Target, the TGS domain of threonine--tRNA ligase from Acidobacterium capsulatum: KQIQVTLPDGTVKTFPAGTTPFQVAESISPRLAQAAVVARIQTTQPAAATVTAGSEADSKTASEAAMYSAADPGAPRLVDLSTPLEEDVQLALLT

Starting antibody Fv: VH: EVQLVQSGAEVKKPGESLKISCKGSGYTFTNYYIGWVRQMPGKGLEWMGMIYPGSSETYYSEKFKVQVTISADKSISTAYLQWSSLKASDTAMYYCARTFGFQSPLPLYWGQGTLVTVSS VL: DIVMTQTPLSLSVTPGQPASISCRSSQSLLNIYDINMLHWYLQKPGQSPQLLIYEASDRFSGVPDRFSGSGSGTDFTLKISRVEAEDVGVYYCMQDYQIPLTFGQGTKVEIK

Computed backbone of the complex, before any changes:
Amino acid sequence: KQIQVTLPDGTVKTFPAGTTPFQVAESISPRLAQAAVVARIQTTQPAAATVTAGSEADSKTASEAAMYSAADPGAPRLVDLSTPLEEDVQLALLT
Amino acid sequence: EVQLVQSGAEVKKPGESLKISCKGSGYTFTNYYIGWVRQMPGKGLEWMGMIYPGSSETYYSEKFKVQVTISADKSISTAYLQWSSLKASDTAMYYCARTFGFQSPLPLYWGQGTLVTVSS
Amino acid sequence: DIVMTQTPLSLSVTPGQPASISCRSSQSLLNIYDINMLHWYLQKPGQSPQLLIYEASDRFSGVPDRFSGSGSGTDFTLKISRVEAEDVGVYYCMQDYQIPLTFGQGTKVEIK
């Protein structure tokens, strides 16, 4: 029911699921809420997923697993400021 | 219209308990922090803490953390500030304030204040 | 905790004359979005505090334009271009850069 939003400086804020990027901007600053036009989000990757991929051990391990993880489950995307956030994300508010 | 209405003035003796209230109206109560600010007679403003009524998540200034309890009852849109045992040094005006935006800490709309007098 | 230091602590001003209040913080209040998390409140006699200026320089709705805020980082100023009788009260700077929120000591402005 609650989600963790990680900001570009590494700060983590907790919000109810369904919170929008506009609301995250409001929580920081009224000026930021007025200036932001779009948000970039990326699903927070757990360290355990990376370890599991590396345990296969051979030529597909560390570098391909990191590339594969970044490309598939954690790829950044742009969303409008009204988009409900339902999962933990890294969030950048773009002005 | 956003309004915060606080409970009336209190005259108490040291050692007594007290719970003062702050009722919010004109907005979605669970979406905004309610902060508490103390002003001792003739002195400045001191932030005591705040609560997010949607989750009951509560933050305290370290100075006040063991001296008061901040709580809320979202079913009646009311936040509370509570002492289990008052001291003469608790004599002050106490303000509640709703914040500027969604989960913003910035106080914007203030209650009228509750004067608490603690004397023997 | 961030210490907020106001100077002067008291001003006596002839009506129609300017007033200037300084606020200094013990650390920078400029966040990663280049926004100064510094705000000014006025508490008129017998009243609750009211927000005047937020984020160093933005006037809140209904605040007369004779009030202006400036500064960045650790040094901030509130100016009243022409003090009027209704401007009497205690002015506080406050930061919400981090918890706990902290106020300056206040500057009492009165008419002489």

Heavy- and light-chain residues carry the prefixes H: and L:, and target residues carry none. Numbering is sequential along each chain.

The site has two neighbouring patches. CDR-H3 lies against Phe15, Thr19 and the helix residues Gln23, Glu26 and Ser27, while the light chain covers Ile28 to Leu32, including the positively charged Arg31. All structures and outcomes here are model predictions, untested by experiment.

## Mutant 1

Is H:Tyr52Ile with H:Phe102Ser neutral for predicted binding? No, it is strongly detrimental, and the start remains the running best.

H:Phe102 rests against Phe15, Thr19, Gln23 and Glu26 and shares a backbone hydrogen bond with Ser27, whereas serine only grazes the helix. H:Tyr52 has just a faint contact with Pro16 to lose, so the missing phenyl ring is the likelier cause, though the changes are not separated.

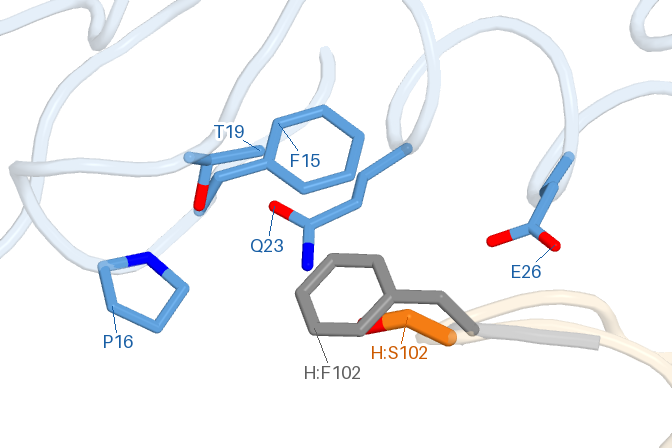
H:Phe102Ser, old side chain gray and new orange, with target Phe15, Gln23 and Glu26 in blue. Each close-up shows one of several predicted models, with close polar atoms joined by dashes; only those that persist from model to model count as bonds in the text.

## Mutant 2

What is the verdict on H:Gln103Lys: tighter, looser or the same? Tighter, by prediction, and it becomes the running best.

Lysine keeps the contact with Phe15 and adds a hydrogen bond to the backbone of Thr14, plausibly because its long chain carries an amine to that strand. H:Tyr52 and H:Phe102 also settle against Pro16, and H:Ser104 against Ser27.

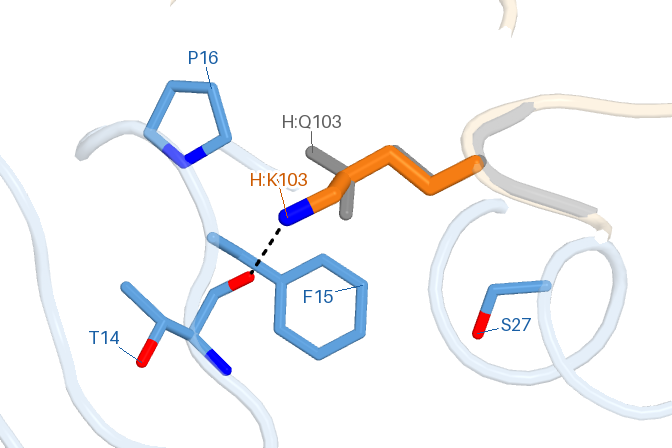
H:Gln103Lys with target Thr14, Phe15 and Pro16.

## Mutant 3

Does H:Lys103Ser help or harm predicted binding? It harms it greatly, so lysine stays.

Serine still touches Phe15 but appears too short to bond with Thr14. H:Tyr52 also loses Pro16, and H:Phe102 loses Glu26.

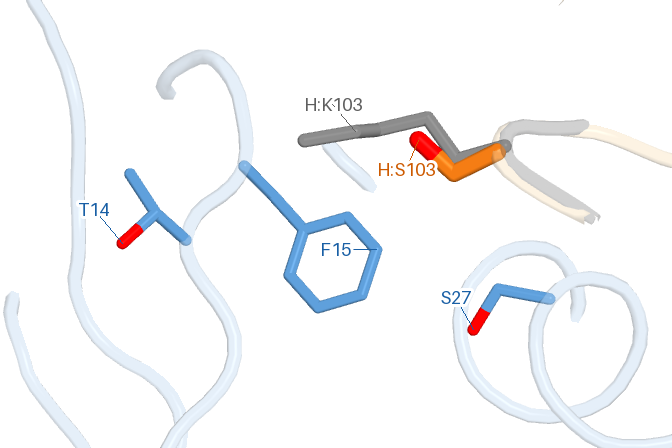
H:Lys103Ser with target Thr14, Phe15 and Ser27.

## Mutant 4

Is L:Ile35Tyr neutral for modelled binding? Yes, roughly, and it is not kept.

In CDR-L1, isoleucine meets Ser29, Arg31 and Leu32. Tyrosine holds the last two while L:Met37 takes up Ser29. Other contacts come and go, perhaps cancelling out.

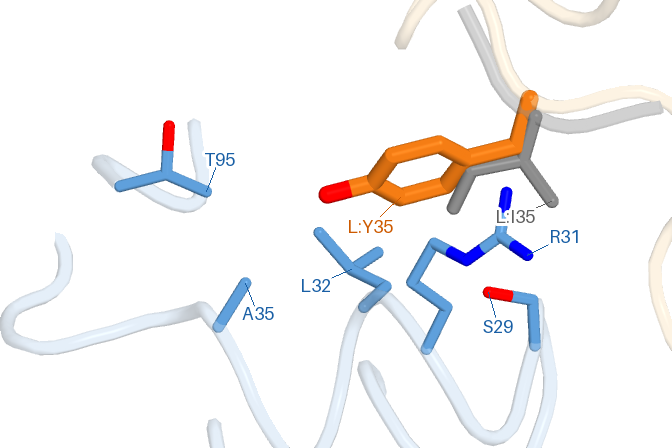
L:Ile35Tyr with target Ser29, Arg31 and Leu32.

## Mutant 5

Is binding with L:Glu55Gln tighter, looser or the same? It is predicted to be looser, so glutamate stays.

In CDR-L2, glutamine preserves the hydrogen bonds with Ser29 and Arg31 but cannot form the salt bridge to Arg31. L:Ser57 loses its hydrogen bond to that arginine too. These losses may explain the drop, though one substitution cannot show that an acid is required.

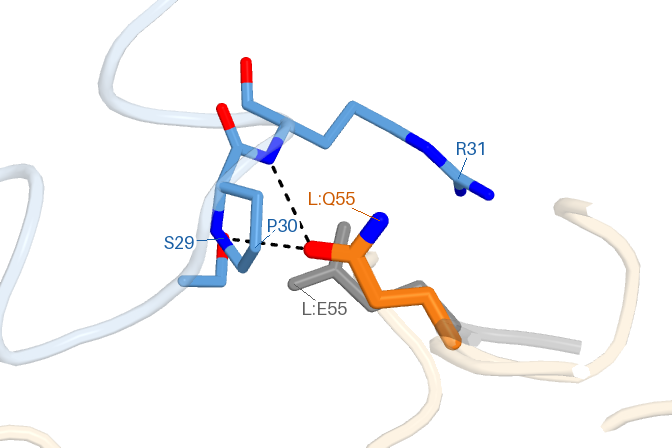
L:Glu55Gln with target Ser29, Pro30 and Arg31.

## Mutant 6

Put plainly, does H:Phe102His help or harm? It severely harms predicted binding and is dropped.

Histidine retains Phe15, Gln23 and the Ser27 bond, and adds a backbone hydrogen bond to Glu26, but no longer nestles against Pro16, Thr19 or Glu26. A smaller, more polar ring probably covers this surface less well.

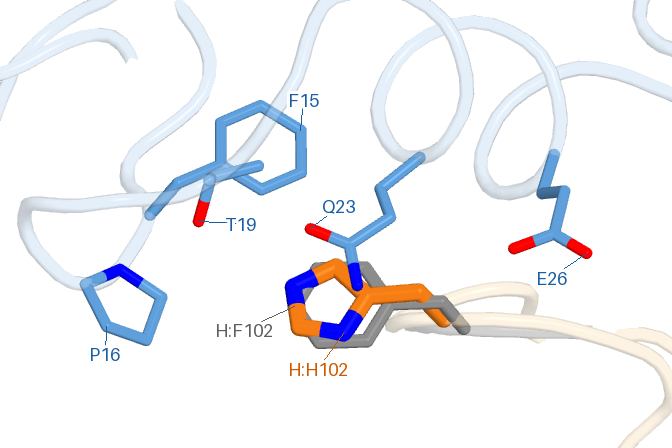
H:Phe102His with target Phe15, Pro16, Thr19 and Glu26.

## Mutant 7

Are H:Phe100Lys and H:Leu108Ala together neutral? No, they slightly benefit predicted binding, and both join the running best.

Lysine leans on Pro30 as phenylalanine does, and neither residue at H:108 has a lasting target contact. H:Phe102 loses Pro16. The contacts do not explain the gain.

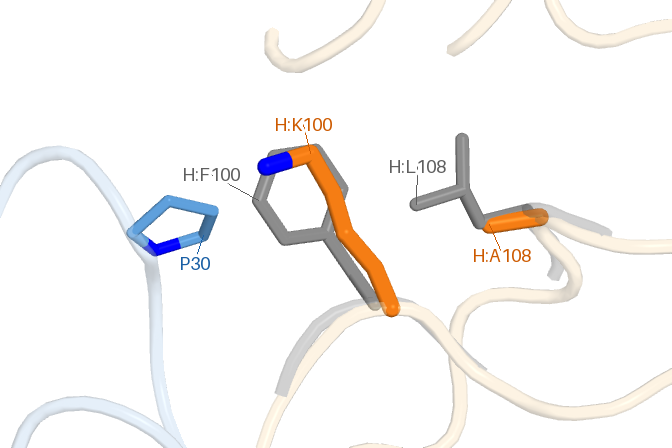
H:Phe100Lys and H:Leu108Ala with target Pro30.

## Mutant 8

What is the verdict on H:Lys103Gln: tighter, looser or the same? Much looser in the model, so lysine remains.

Glutamine keeps Phe15 but gives up the Thr14 hydrogen bond, and H:Tyr52 leaves Pro16. Serine shows the same losses, suggesting that touching Phe15 is only part of this position's job.

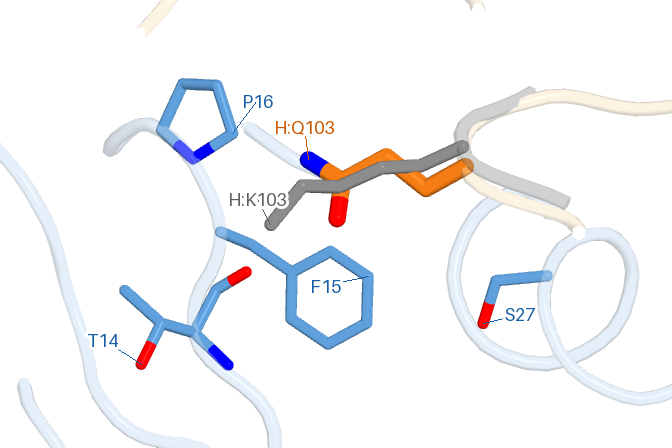
H:Lys103Gln with target Thr14, Phe15 and Pro16.

## Mutant 9

Does L:Asp96Asn help or harm computed binding? Neither, really, and the running best stands.

This CDR-L3 position has no persistent target contact in either form, which may be why removing its charge matters little.

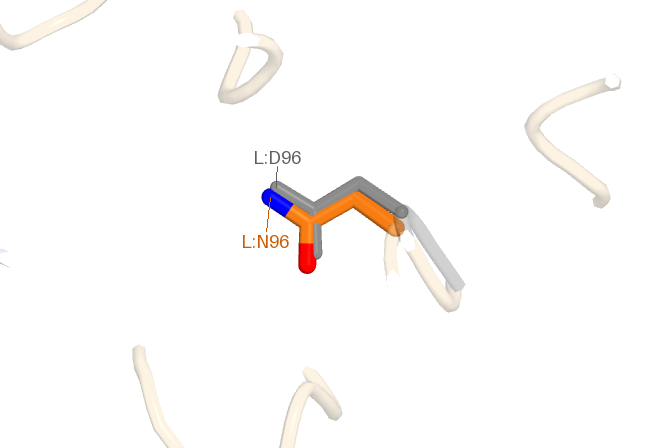
L:Asp96Asn, with no target residue near enough to draw.

## Mutant 10

Is the combination of H:Tyr52Met, H:Phe102Tyr and L:Glu55Tyr neutral? No, it is predicted to be very detrimental and is discarded.

The original residues engage Pro16, the Phe15 patch and Ser29 to Arg31, respectively. The mutant cannot be placed reliably on the target, so its contacts are unknown and no single change can be blamed.

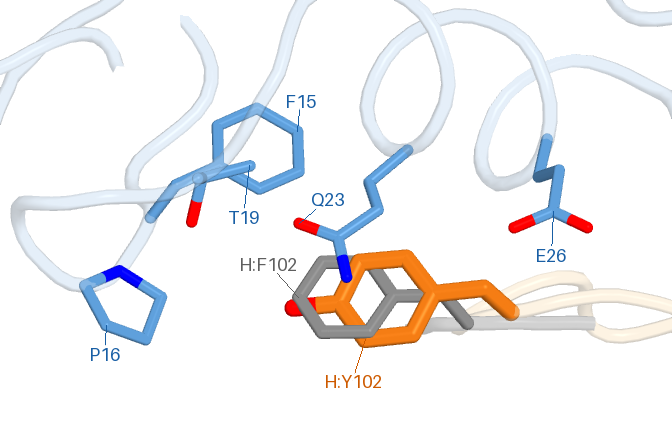
H:Phe102Tyr with target Phe15, Thr19 and Gln23.

## Mutant 11

Does L:Ile35Asn make predicted binding tighter, looser or the same? About the same, so isoleucine stays.

Asparagine keeps Arg31, loses Leu32 and hydrogen-bonds to Ser29. A polar contact seems able to replace some nonpolar packing here.

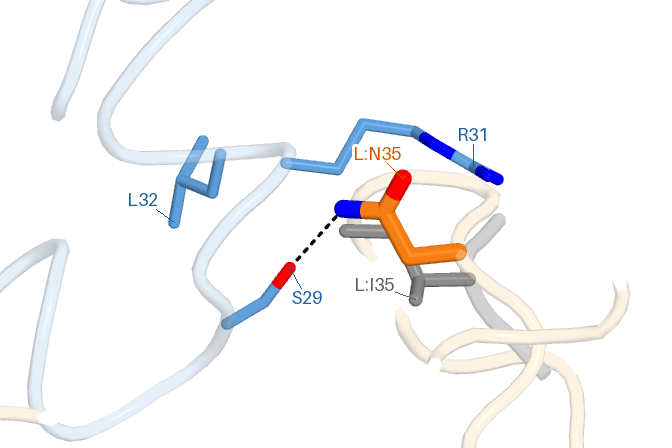
L:Ile35Asn with target Ser29, Arg31 and Leu32.

## Mutant 12

Does H:Pro105Thr with L:Glu55Ser help or harm? Neither, by prediction, and the pair is not kept.

Threonine loses proline's glancing contact with Ser27. Serine only brushes Ser29, Pro30 and Arg31, without glutamate's hydrogen bonds or salt bridge. The contacts do not explain why this costs so little: threonine may compensate, or a small residue may be tolerated better than glutamine.

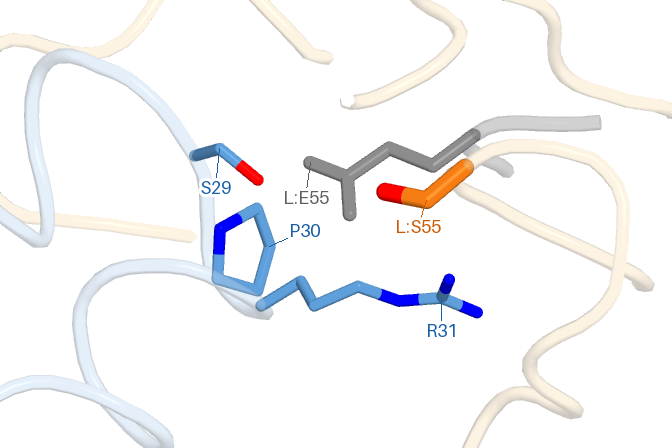
L:Glu55Ser with target Ser29, Pro30 and Arg31.

## Mutant 13

Are H:Ser104Thr, L:Tyr33Ile and L:Asp58Glu jointly neutral? No, predicted binding suffers badly, and none is retained.

In the running best, H:Ser104 meets Ser27, L:Tyr33 covers the nonpolar Ile28 and Leu32, and L:Asp58 forms a salt bridge with Arg31. The model finds no dependable arrangement for the mutant, leaving the cause unresolved.

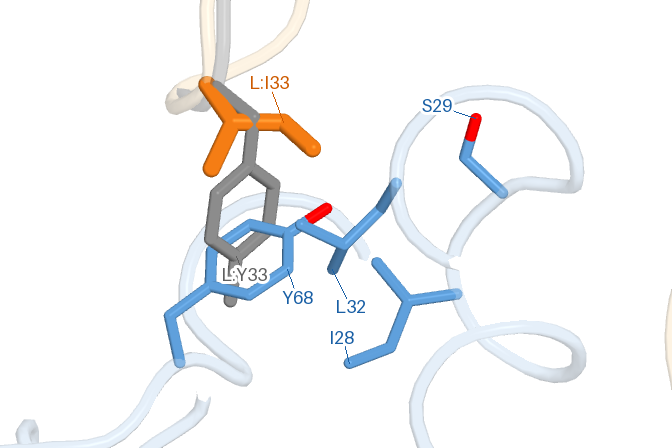
L:Tyr33Ile, with the old binder overlaid on the new pose, beside target Ile28 and Leu32.

## Mutant 14

What is the verdict on L:Asn31Ile: tighter, looser or the same? Far looser, as modelled, so asparagine stays.

Both side chains merely skim Ile28, but their neighbours' contacts shift. L:Tyr33 trades Ile28 for Leu93, L:Ile32 gains Leu7, and L:Ile35 loses Arg31. Asparagine may help hold CDR-L1 in shape.

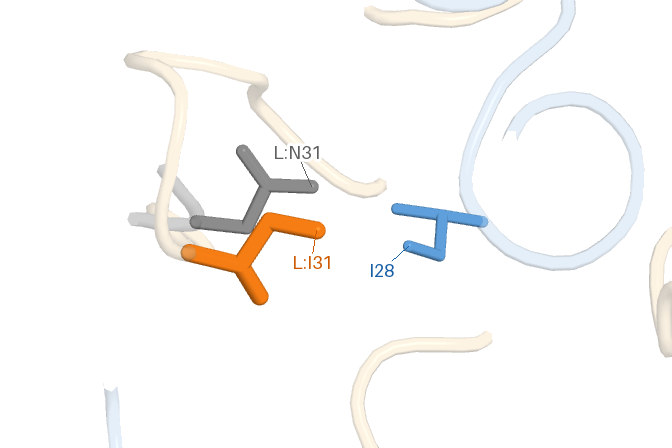
L:Asn31Ile with target Ile28.

## Mutant 15

Does H:Lys100Phe help or harm predicted binding? It helps, giving a new running best.

Both residues touch Pro30, but an aromatic face probably suits the proline ring better. H:Phe102 regains Pro16, while H:Ser104 loses Ser27. This design improves on mutant 2 and differs from it only by H:Leu108Ala, so that alanine appears useful despite lacking a target contact.

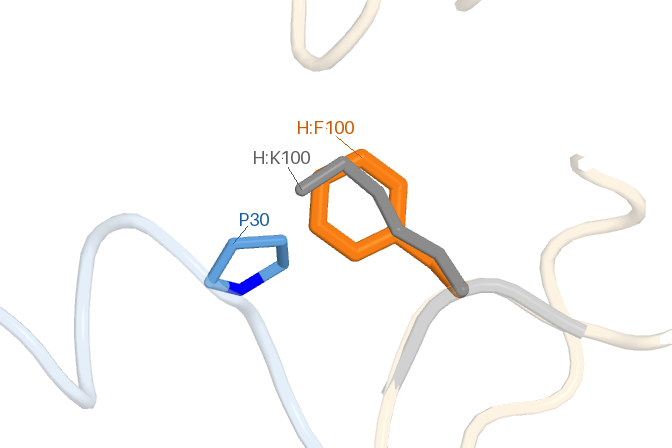
H:Lys100Phe with target Pro30.

## Mutant 16

Is H:Phe102Gly neutral for expected binding? No, it is highly detrimental, and phenylalanine stays.

Glycine removes the ring that spans Phe15, Pro16, Thr19, Gln23 and Glu26, and may make the loop more flexible. No trustworthy bound structure emerges.

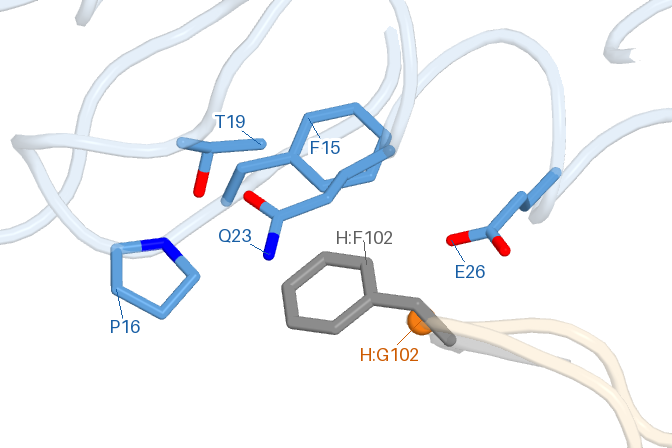
H:Phe102Gly with target Phe15, Gln23 and Glu26.

## Mutant 17

With H:Gly101Lys, L:Ile32Asn and L:Glu55Leu, is binding tighter, looser or the same? It is predicted to be much looser, and all three are dropped.

Lysine adds packing against Glu26 and Pro30, and asparagine turns an Asp9 contact into a hydrogen bond. However, leucine forfeits the Arg31 salt bridge and Ser29 hydrogen bond, while H:Phe102 loses Glu26 and its Ser27 bond. Disruption at either patch could be responsible.

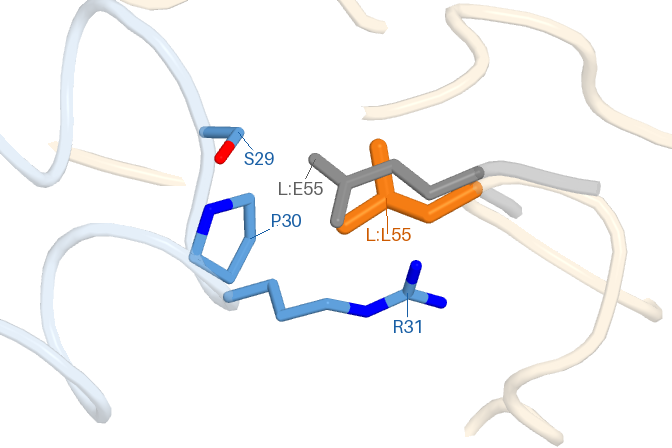
L:Glu55Leu with target Ser29, Pro30 and Arg31.

## Mutant 18

Do H:Phe100Lys, H:Pro105Thr and H:Pro107Leu together help or harm? They slightly help predicted binding, and all are kept.

Lysine has less contact with Pro30 than phenylalanine, H:105 still just grazes Ser27, and H:107 still lacks a stable contact. Meanwhile H:Ser104 gains Ser27 and H:Leu106 gains Pro30. Removing two rigid prolines may let the loop settle differently, but neither change is tested alone.

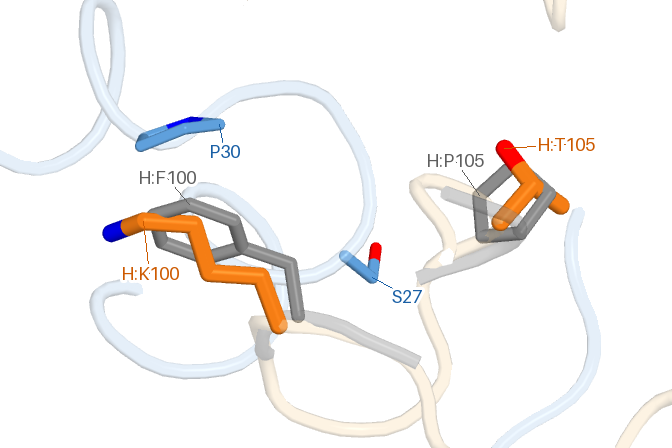
H:Phe100Lys and H:Pro105Thr with target Ser27 and Pro30.

## What the predictions favor

Mutant 18 is the overall best, with far better predicted binding than the start. It carries H:Phe100Lys, H:Gln103Lys, H:Pro105Thr, H:Pro107Leu and H:Leu108Ala, all in CDR-H3.

Final sequence: VH: EVQLVQSGAEVKKPGESLKISCKGSGYTFTNYYIGWVRQMPGKGLEWMGMIYPGSSETYYSEKFKVQVTISADKSISTAYLQWSSLKASDTAMYYCARTKGFKSTLLAYWGQGTLVTVSS VL: DIVMTQTPLSLSVTPGQPASISCRSSQSLLNIYDINMLHWYLQKPGQSPQLLIYEASDRFSGVPDRFSGSGSGTDFTLKISRVEAEDVGVYYCMQDYQIPLTFGQGTKVEIK

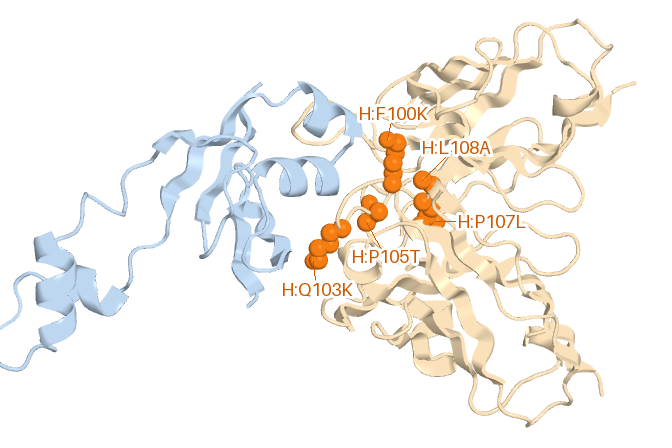
The final complex, target pale blue and binder pale orange, with side chains that differ from the start as orange spheres.

At the Phe15 patch, the predictions favor a large nonpolar ring, phenylalanine, at H:102 and a long hydrogen-bond donor, lysine, at H:103 to reach the Thr14 backbone. Smaller or more polar residues at H:102, and shorter ones at H:103, are best avoided. Alanine is preferred to leucine at H:108. Compared alone, phenylalanine beats lysine at H:100, even though the best design carries lysine.

From Ile28 to Leu32, the favored designs keep the aromatic L:Tyr33 on the nonpolar residues and the acidic L:Glu55 and L:Asp58 beside Arg31, although serine at L:55 is tolerated alongside H:Pro105Thr. L:35 accepts varied chemistry. L:Asn31 is worth keeping despite its faint contact, since isoleucine there sharply weakens predicted binding.